# Recognition of ribosome-binding factor A by a minibinder

Target, bacterial ribosome-binding factor A: MPPDSRRPDRVAEAIREAVATFLAEGVKDPRVTGLVTVTGVDVTRDLRHARVFVSVMGSDAERAATMEGLASVAGYLRAKLGRVLRLRVTPELEFRFDASIAHAARIDTLLEQVRAGRKGTDGTDG

Starting binder: EDELRRLMQEFLSVLRRIRDEGIDPDERRKLIQEAKDRLREFFKRNGLSPVEFNDALFAVILLFAAQQ

The two are predicted to dock like this:
Amino acid sequence: MPPDSRRPDRVAEAIREAVATFLAEGVKDPRVTGLVTVTGVDVTRDLRHARVFVSVMGSDAERAATMEGLASVAGYLRAKLGRVLRLRVTPELEFRFDASIAHAARIDTLLEQVRAGRKGTDGTDG
Amino acid sequence: EDELRRLMQEFLSVLRRIRDEGIDPDERRKLIQEAKDRLREFFKRNGLSPVEFNDALFAVILLFAAQQ
Repeated sequence: MPPDSRRPDRVAEAIREAVATFLAEGVKDPRVTGLVTVTGVDVTRDLRHARVFVSVMGSDAERAATMEGLASVAGYLRAKLGRVLRLRVTPELEFRFDASIAHAARIDTLLEQVRAGRKGTDGTDG
Repeated sequence: EDELRRLMQEFLSVLRRIRDEGIDPDERRKLIQEAKDRLREFFKRNGLSPVEFNDALFAVILLFAAQQ
């Protein structure tokens, strides 16, 4: 059988979950001042590298500072991942800024909930 | 749910206030964290994952950007 072609995707999902947990707890680096969310994770086929795409709210200067702060904690997070995922080789993490709206389909339900409540129920919600 | 919608609208209101009122960086960080914590506690109480919380924060970012 060829190597499991879905293994990089499963690792990417695990990394996404770990990064989301880490961000939810609050990053302690003072350079991370704005709202940060993970939008995607790409893992190479050899599992040696992972690019973690993030959306960052703020000015260009605040985004740059946030990306530096994330880079400074990347090694800590990689070590944590190695223990949790029990991988023979743990991917090196690189954070990248992502301006795209890659989650539109998954976010539509939340957006509809907020829009439906914006002016209230005047418009016969159902 | 209605509580999720309210919390996200409150979050948007905090972000607009920060944009409009010239709040210094330390107070801004505190206000964002407080709003984030309120939404996070809702997710925790309802057994929702950090990934789902992350998606809600992304929705806040998108909605805020769209309100220019």

All structures and binding outcomes here are computed predictions, not measurements.

## The flanks of the interface

The first variant is p.Arg40Leu/p.Ala59Pro. Binder Arg40 lies against target Ala24 and hydrogen-bonds to its backbone, while Ala59 touches target Leu111. When these edits enter the starting design, predicted binding is essentially unchanged, so that design remains the parent. The binder shifts, Leu40 still meets Ala24, and Pro59 grazes target Leu110. The arginine's hydrogen bond seems dispensable.

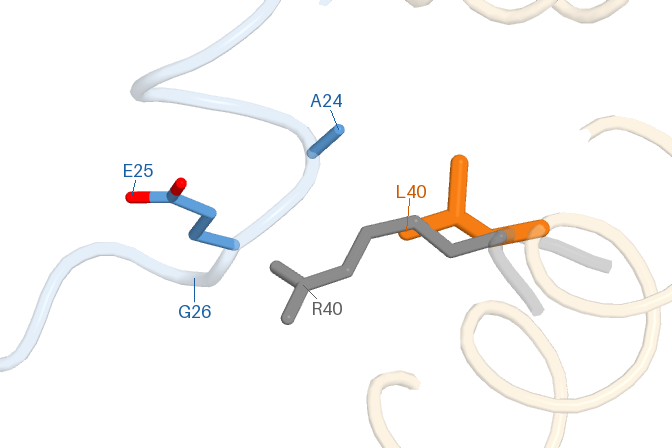
The edit p.Arg40Leu beside target Ala24, Glu25 and Gly26, with the old side chain gray, the new one orange and target residues blue. Each close-up shows one of several predicted models, with close polar atoms joined by dashes; the text goes by what most predictions agree on, which may be fewer bonds.

In p.Leu4Ile/p.Arg28Glu/p.Leu63Ser, the old Leu4 grazes target Gln113, Arg28 forms a salt bridge with target Glu62, and Leu63 touches target Leu111. Under these edits, computed affinity holds steady and the parent stays. Ile4 and Ser63 make no lasting contact, and Glu28 sits near the like-charged Glu62, suggesting that the original contacts contribute little.

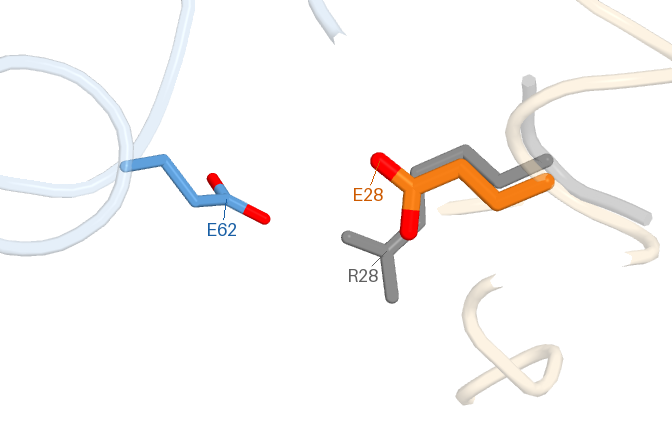
The edit p.Arg28Glu beside target Glu62.

Before p.Arg29Lys/p.Pro50Ala, binder Arg29 hydrogen-bonds to the backbone of target Pro30 and touches Thr33, while Pro50 rests on target Ala20 and Thr21. The variant is predicted to be a better binder and becomes the parent. In a shifted pose, Lys29 bonds to the backbone of target Val27, Asp29 and Val32, and Ala50 keeps the proline's partners. A compact ammonium group may suit this loop's carbonyls, though either edit could supply the gain.

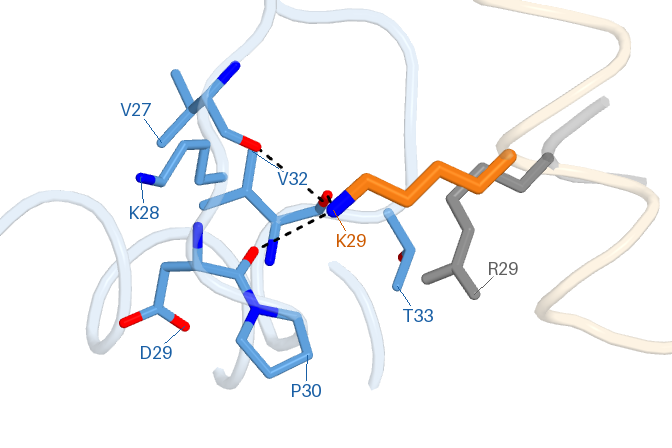
The edit p.Arg29Lys at the target loop from Val27 to Thr33.

## The target's strands and adjoining loop

The variant p.Ile32Leu/p.Phe53Ser/p.Phe58Tyr alters Ile32, which grazes target Thr33 and Leu35; Phe53, on target Ala24; and Phe58, on target Thr37, Thr39 and Ser55. Its predicted effect on binding is strongly unfavorable, and it is dropped. No reliable bound arrangement emerges. Lost nonpolar bulk at 53 or an awkward hydroxyl at 58 could be responsible.

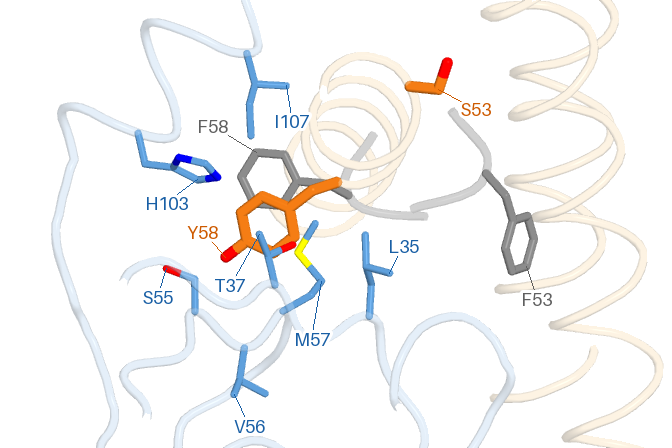
The edits p.Phe58Tyr/p.Phe53Ser, with target Leu35, Thr37, Ser55 and Ile107.

With p.Lys29Ile/p.Arg40Gln/p.Leu57Gln, the residues replaced are the loop-bound Lys29, Arg40 on target Ala24, and Leu57 on target Leu35 and Thr37. Taken as a set, the edits appear to disfavor modelled binding greatly and are not kept. The binder cannot be placed with confidence. Isoleucine lacks lysine's hydrogen-bonding tip, and Gln57 brings polarity to a packing site, so both are plausible causes.

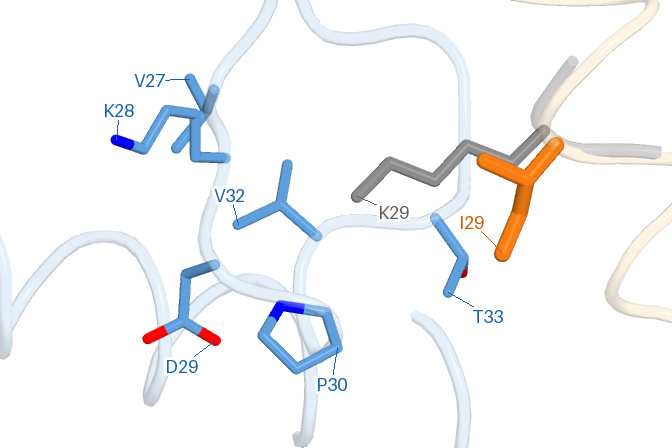
The edit p.Lys29Ile, laid onto the parent's pose beside target Val27 to Thr33.

In p.Leu57Ile/p.Phe58Leu/p.Leu62Ile, the old Leu57 and Phe58 together cover target Leu35, Thr37, Thr39 and Ser55, while Leu62 brushes target Ala104. When these edits are introduced, predicted binding is about the same, and the parent stays. Ile57 keeps its partners, Leu58 meets target Thr37, Thr39 and Ile107, and Ile62 reaches target Ile101, His103 and Leu111. The binder shifts and Lys29 loses its loop bonds, a loss the new packing may offset.

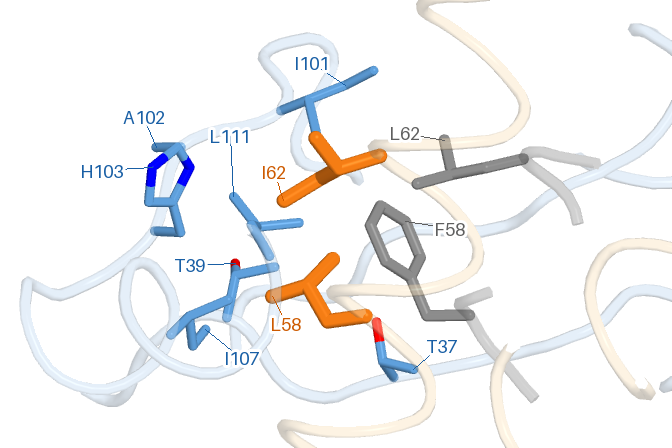
The edits p.Phe58Leu/p.Leu62Ile, with target Thr37, Thr39, Ile101 and Ile107.

The variant p.Phe11Tyr/p.Leu57Lys/p.Phe58Tyr changes Phe11 and Leu57, both touching target Leu35, and Phe58 on the target's strands. Under these edits, predicted affinity falls steeply, and none is kept. No dependable pose results. Burying a charge at 57 is one likely cost, although the added hydroxyls may also matter.

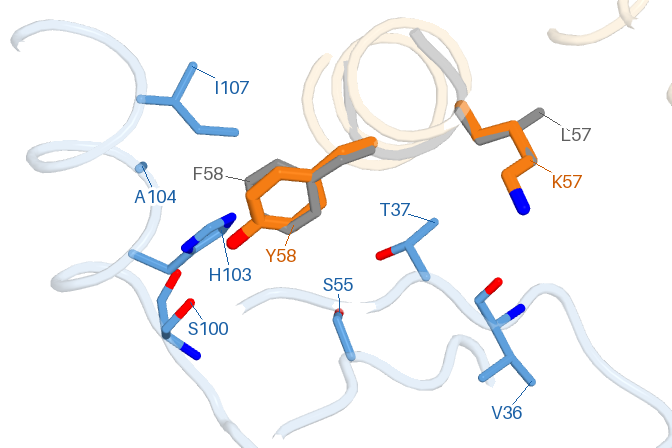
The edits p.Phe58Tyr/p.Leu57Lys, laid onto the parent's pose near target Val36, Thr37 and Ser55.

Before p.Lys29Tyr/p.Arg40Val/p.Asn54Phe, Lys29 holds the target loop and Arg40 touches target Ala24. Binder Asn54 nestles against target Ala20, Thr37 and Val38, hydrogen-bonding to the Val38 backbone. The variant is expected to be a far worse binder and is discarded. Its placement is uncertain, but aromatic rings at 29 and 54 could both crowd the interface and remove backbone bonds.

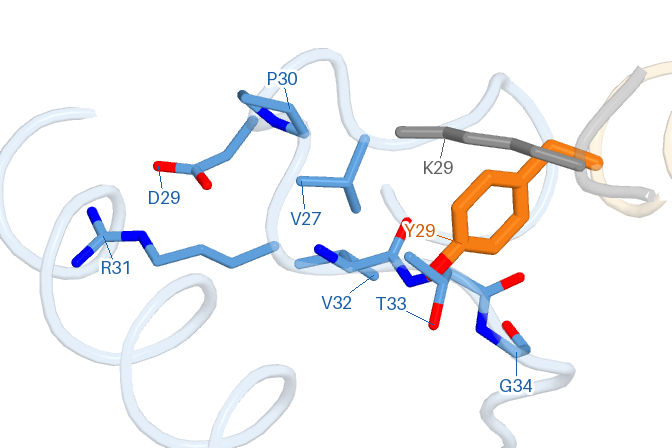
The edit p.Lys29Tyr, laid onto the parent's pose near target Val27, Asp29 and Val32.

In p.Arg28Ser/p.Arg40Leu/p.Ile61Gln, the old Arg28 pairs with target Glu62, Arg40 touches target Ala24, and Ile61 touches target Leu35. The predicted effect on binding is strongly favorable, and this variant becomes the parent. Ser28 gives up the salt bridge, and Leu40 stays on Ala24. Gln61 hydrogen-bonds to the backbone of target Leu35 and Ser55 and to the side chains of Thr37 and Ser55. Its amide, both donor and acceptor, probably satisfies polar groups that isoleucine cannot, though the edit is not tested alone.

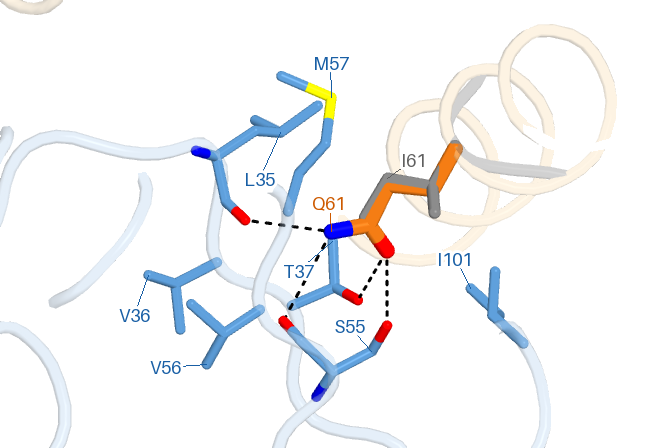
The edit p.Ile61Gln near target Leu35, Thr37 and Ser55, with the old binder laid onto the new pose.

## The binder's periphery and third helix

The variant p.Asp2Pro/p.Asp24Ser/p.Leu39Met changes two loop residues and one in the binder's second helix, none in steady contact with the target. Taken together, the edits appear to favor computed binding and are carried into the parent. The new residues make no steady contact either, so contacts do not explain the gain.

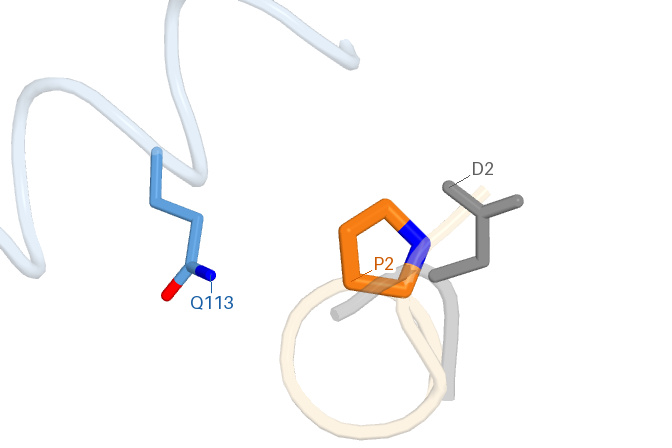
The edit p.Asp2Pro and target Gln113, with the old binder laid onto the new pose.

With p.Val51Lys/p.Gln61Asn/p.Leu62Tyr, the residues replaced are Val51 on target Glu17, Gln61 in its polar network, and Leu62 on target Ile101. When these edits enter the parent, predicted binding is greatly weakened, and they are dropped. Lys51 approaches the like-charged target Arg16, Asn61 hydrogen-bonds only to target Ser55, and Tyr62 meets target Ala104 and Leu111. Repulsion and an amide with too little reach may both contribute.

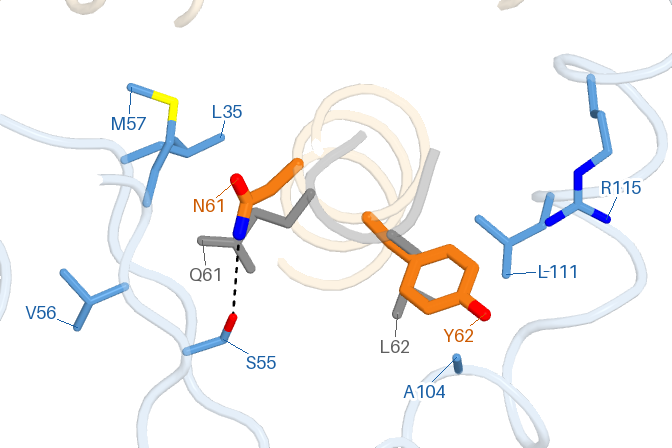
The edits p.Gln61Asn/p.Leu62Tyr, with target Ser55, Met57, Ala104 and Leu111.

Before p.Phe11His/p.Phe58Leu/p.Gln67His, Phe11 touches target Leu35, Phe58 spans target Thr37, Thr39, Ser55, Ile101 and Ile107, and Gln67 has no steady partner. Under these edits, modelled affinity goes down, and the parent stays. His11 still meets Leu35 and His67 is free, but Leu58 retains only Thr39 and Ile101. Binder Gln61 also loses its bond to the Ser55 backbone. The ring may support that glutamine, which was absent when Leu58 was tolerated.

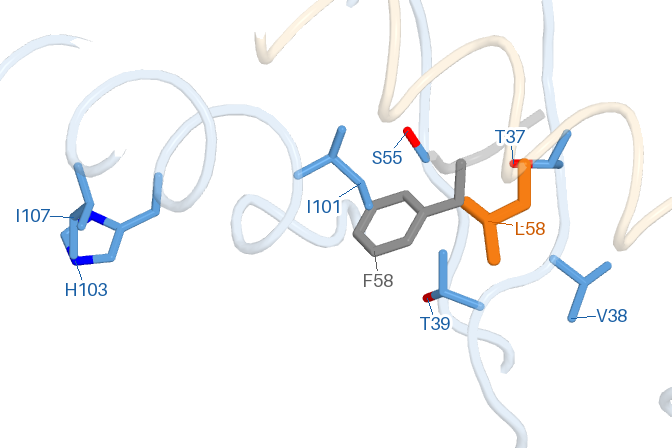
The edit p.Phe58Leu among target Thr37, Thr39, Ser55, Ile101 and Ile107.

## The target's Ala20 helix and the loop beyond

In p.Lys29Arg/p.Gln33Ala/p.Gln67Glu, the old Lys29 bonds to the target loop, Gln33 skims target Ala24 to Gly26, and Gln67 is free. The variant is predicted to be a worse binder and is set aside. Arg29 touches target Thr33 without the backbone bonds, Ala33 has no lasting contact, and Glu67 nears the like-charged target Asp122. The result fits a preference for lysine at 29, though repulsion may share the blame.

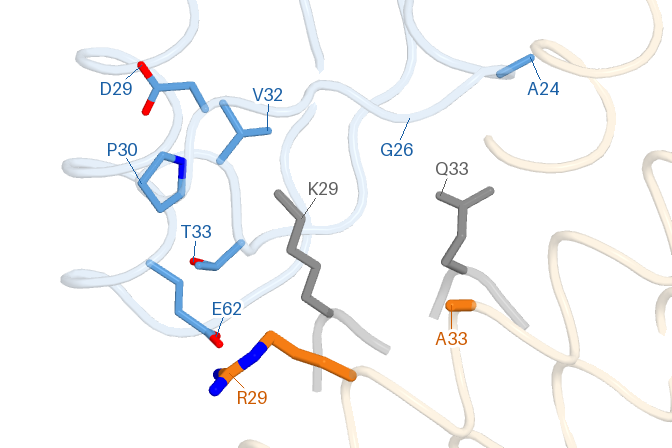
The edits p.Lys29Arg/p.Gln33Ala, with target Ala24, Asp29, Val32 and Thr33.

The variant p.Gln9Asn/p.Leu15Gln/p.Ala50Arg alters the unengaged Gln9, Leu15 on target Met57, and Ala50 on target Ala20 and Thr21. Its computed effect on binding is strongly unfavorable, and it is not kept. No trustworthy pose is found. Arginine may be too large to sit against the helix, and Gln15 may spoil a hydrophobic contact.

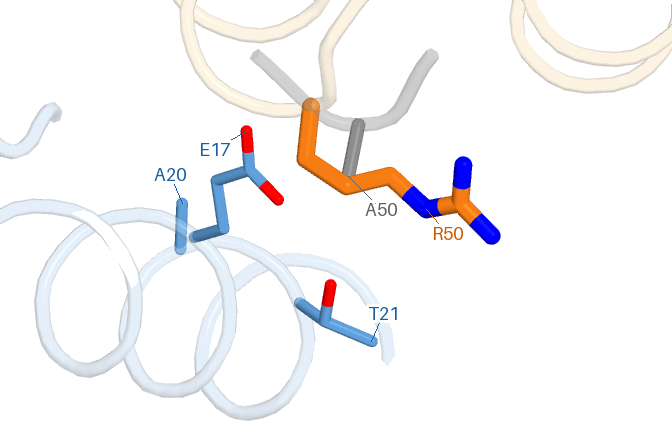
The edit p.Ala50Arg, with target Glu17, Ala20 and Thr21.

With p.Pro2Leu/p.Lys29His/p.Val51Gln, the residues replaced are the free Pro2, the loop-bound Lys29, and Val51 on target Glu17. As a set, the edits appear to disfavor predicted binding strongly, and the parent stays. Leu2 remains free and Gln51 gains a hydrogen bond to Glu17, but His29 keeps only target Thr33, and binder Ile32 leaves target Gly34 and Leu35. Histidine probably cannot reach the carbonyls as lysine does.

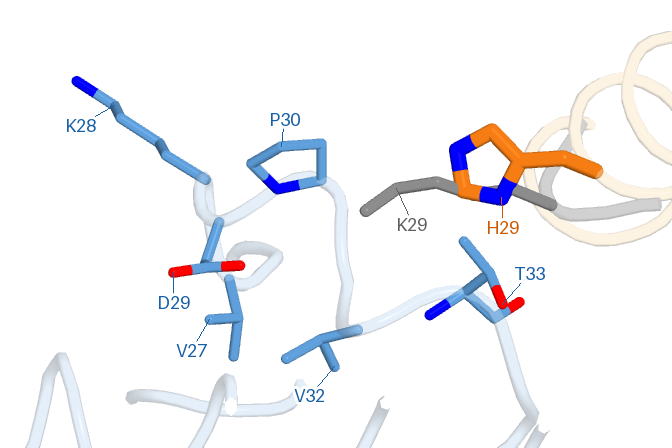
The edit p.Lys29His at the target loop from Val27 to Thr33.

Before p.Lys36Phe/p.Ala50Pro/p.Glu52Tyr, Lys36 bonds to the backbone of target Leu23 and touches Leu35, Ala50 meets target Ala20 and Thr21, and Glu52 is free. When the edits are introduced, expected binding is much weakened, and they are discarded. Phe36 keeps only Leu35, Pro50 keeps only Thr21, and Tyr52 finds target Leu110. Binder Lys29 also loses its bonds to target Val27 and Asp29. The added packing seems a poor exchange for backbone hydrogen bonds.

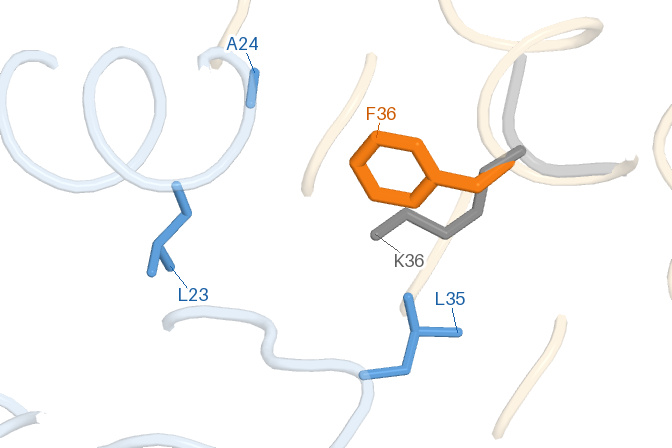
The edit p.Lys36Phe near target Leu23, Ala24 and Leu35, with the old binder laid onto the new pose.

In p.Phe11Thr/p.Ala50Val/p.Leu63Met, the old Phe11 touches target Leu35, Ala50 meets target Ala20 and Thr21, and Leu63 touches target Val114. Under these edits, predicted affinity holds steady, and the parent is retained. Val50 keeps both partners, while Thr11 and Met63 lose steady contact. Position 50 apparently has room for valine, and the other contacts seem expendable.

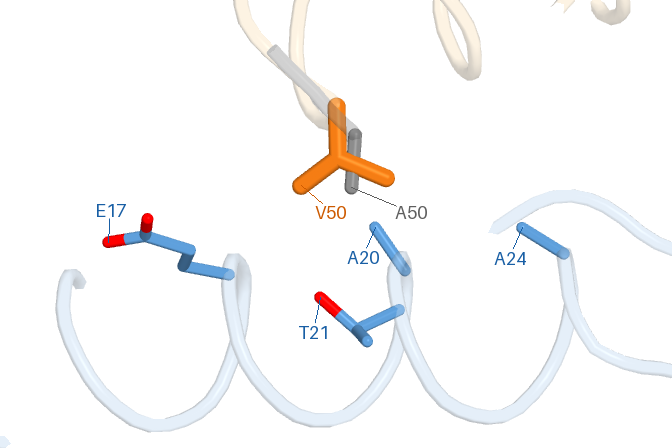
The edit p.Ala50Val, with target Glu17, Ala20, Thr21 and Ala24.

## The rim and the strand surface

The variant p.Gln9Ile/p.Pro25Leu/p.Leu63Thr changes the free Gln9, Pro25 on target Thr33, and Leu63 on target Val114. It is predicted to be a roughly neutral change, and the parent stays. Leu25 lies against target Glu62, while Ile9 and Thr63 have no lasting partners. These rim positions seem permissive.

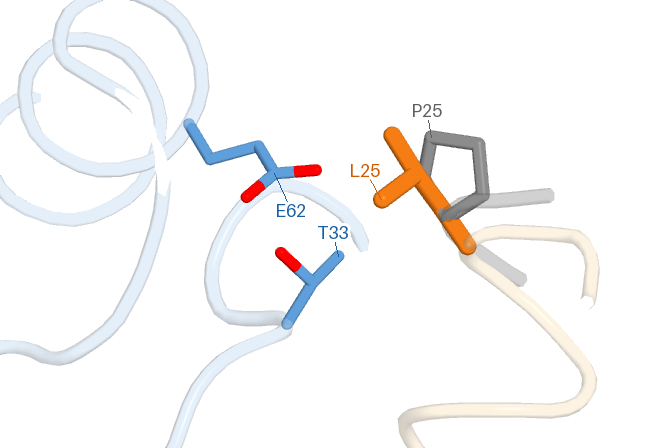
The edit p.Pro25Leu, with target Thr33 and Glu62.

With p.Glu52Gln/p.Phe58Leu/p.Gln67Lys, the residues replaced are the unengaged Glu52 and Gln67, and Phe58, which bridges the target's strands, Ile101 and Ile107. The predicted effect on binding is unfavorable, and the edits are dropped. Gln52 and Lys67 make no steady contact. Again Leu58 keeps only target Thr39 and Ile101, and Gln61 loses its bond to the target Ser55 backbone. The repetition strengthens the inference that this parent needs the ring.

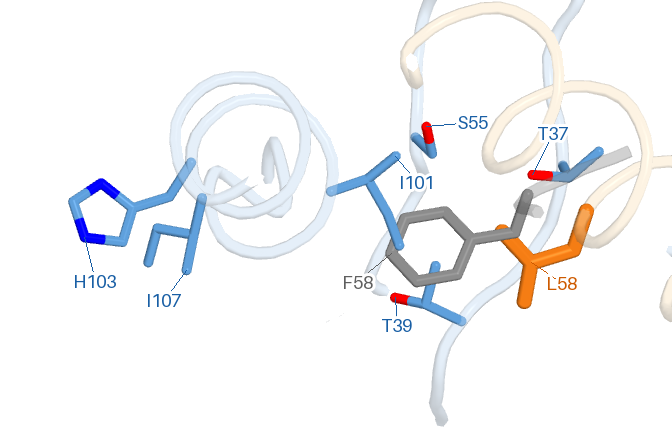
The edit p.Phe58Leu, with target Thr37, Thr39, Ser55 and Ile101.

## The interface as a whole

The best design carries p.Asp2Pro/p.Asp24Ser/p.Arg28Ser/p.Arg29Lys/p.Leu39Met/p.Arg40Leu/p.Pro50Ala/p.Ile61Gln. It is predicted to bind far better than the starting design, through a confidently modelled interface.

Final binder: EPELRRLMQEFLSVLRRIRDEGISPDESKKLIQEAKDRMLEFFKRNGLSAVEFNDALFAVQLLFAAQQ

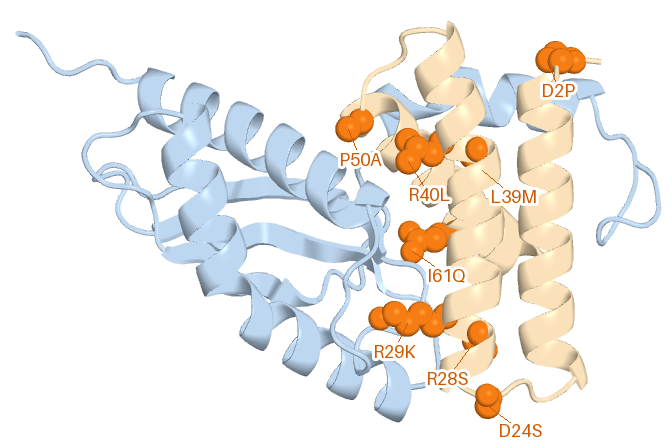
The final complex, with the target pale blue, the binder pale orange and side chains that differ from the start as orange spheres.

The predictions favor a binder that combines hydrogen bonds to the target's exposed backbone with close nonpolar packing. On the strands, they favor glutamine at binder position 61, long enough to link target Leu35, Thr37 and Ser55, with phenylalanine beside it at 58. At the loop, they favor lysine at 29. Since the edits come in groups, each preference is an inference, and the case is less direct for keeping binder Asn54 and Lys36 as backbone partners, hydrophobic residues at 15, 53 and 57, and alanine or valine at 50.

The predictions argue against shortening Gln61, shrinking Phe58 beside it, placing rings at 29, 36 or 54, or putting polar groups at 57. They also discourage a long side chain at 50 and positive charge near target Arg16. Binder positions 25, 28, 40 and 63 appear to leave more freedom.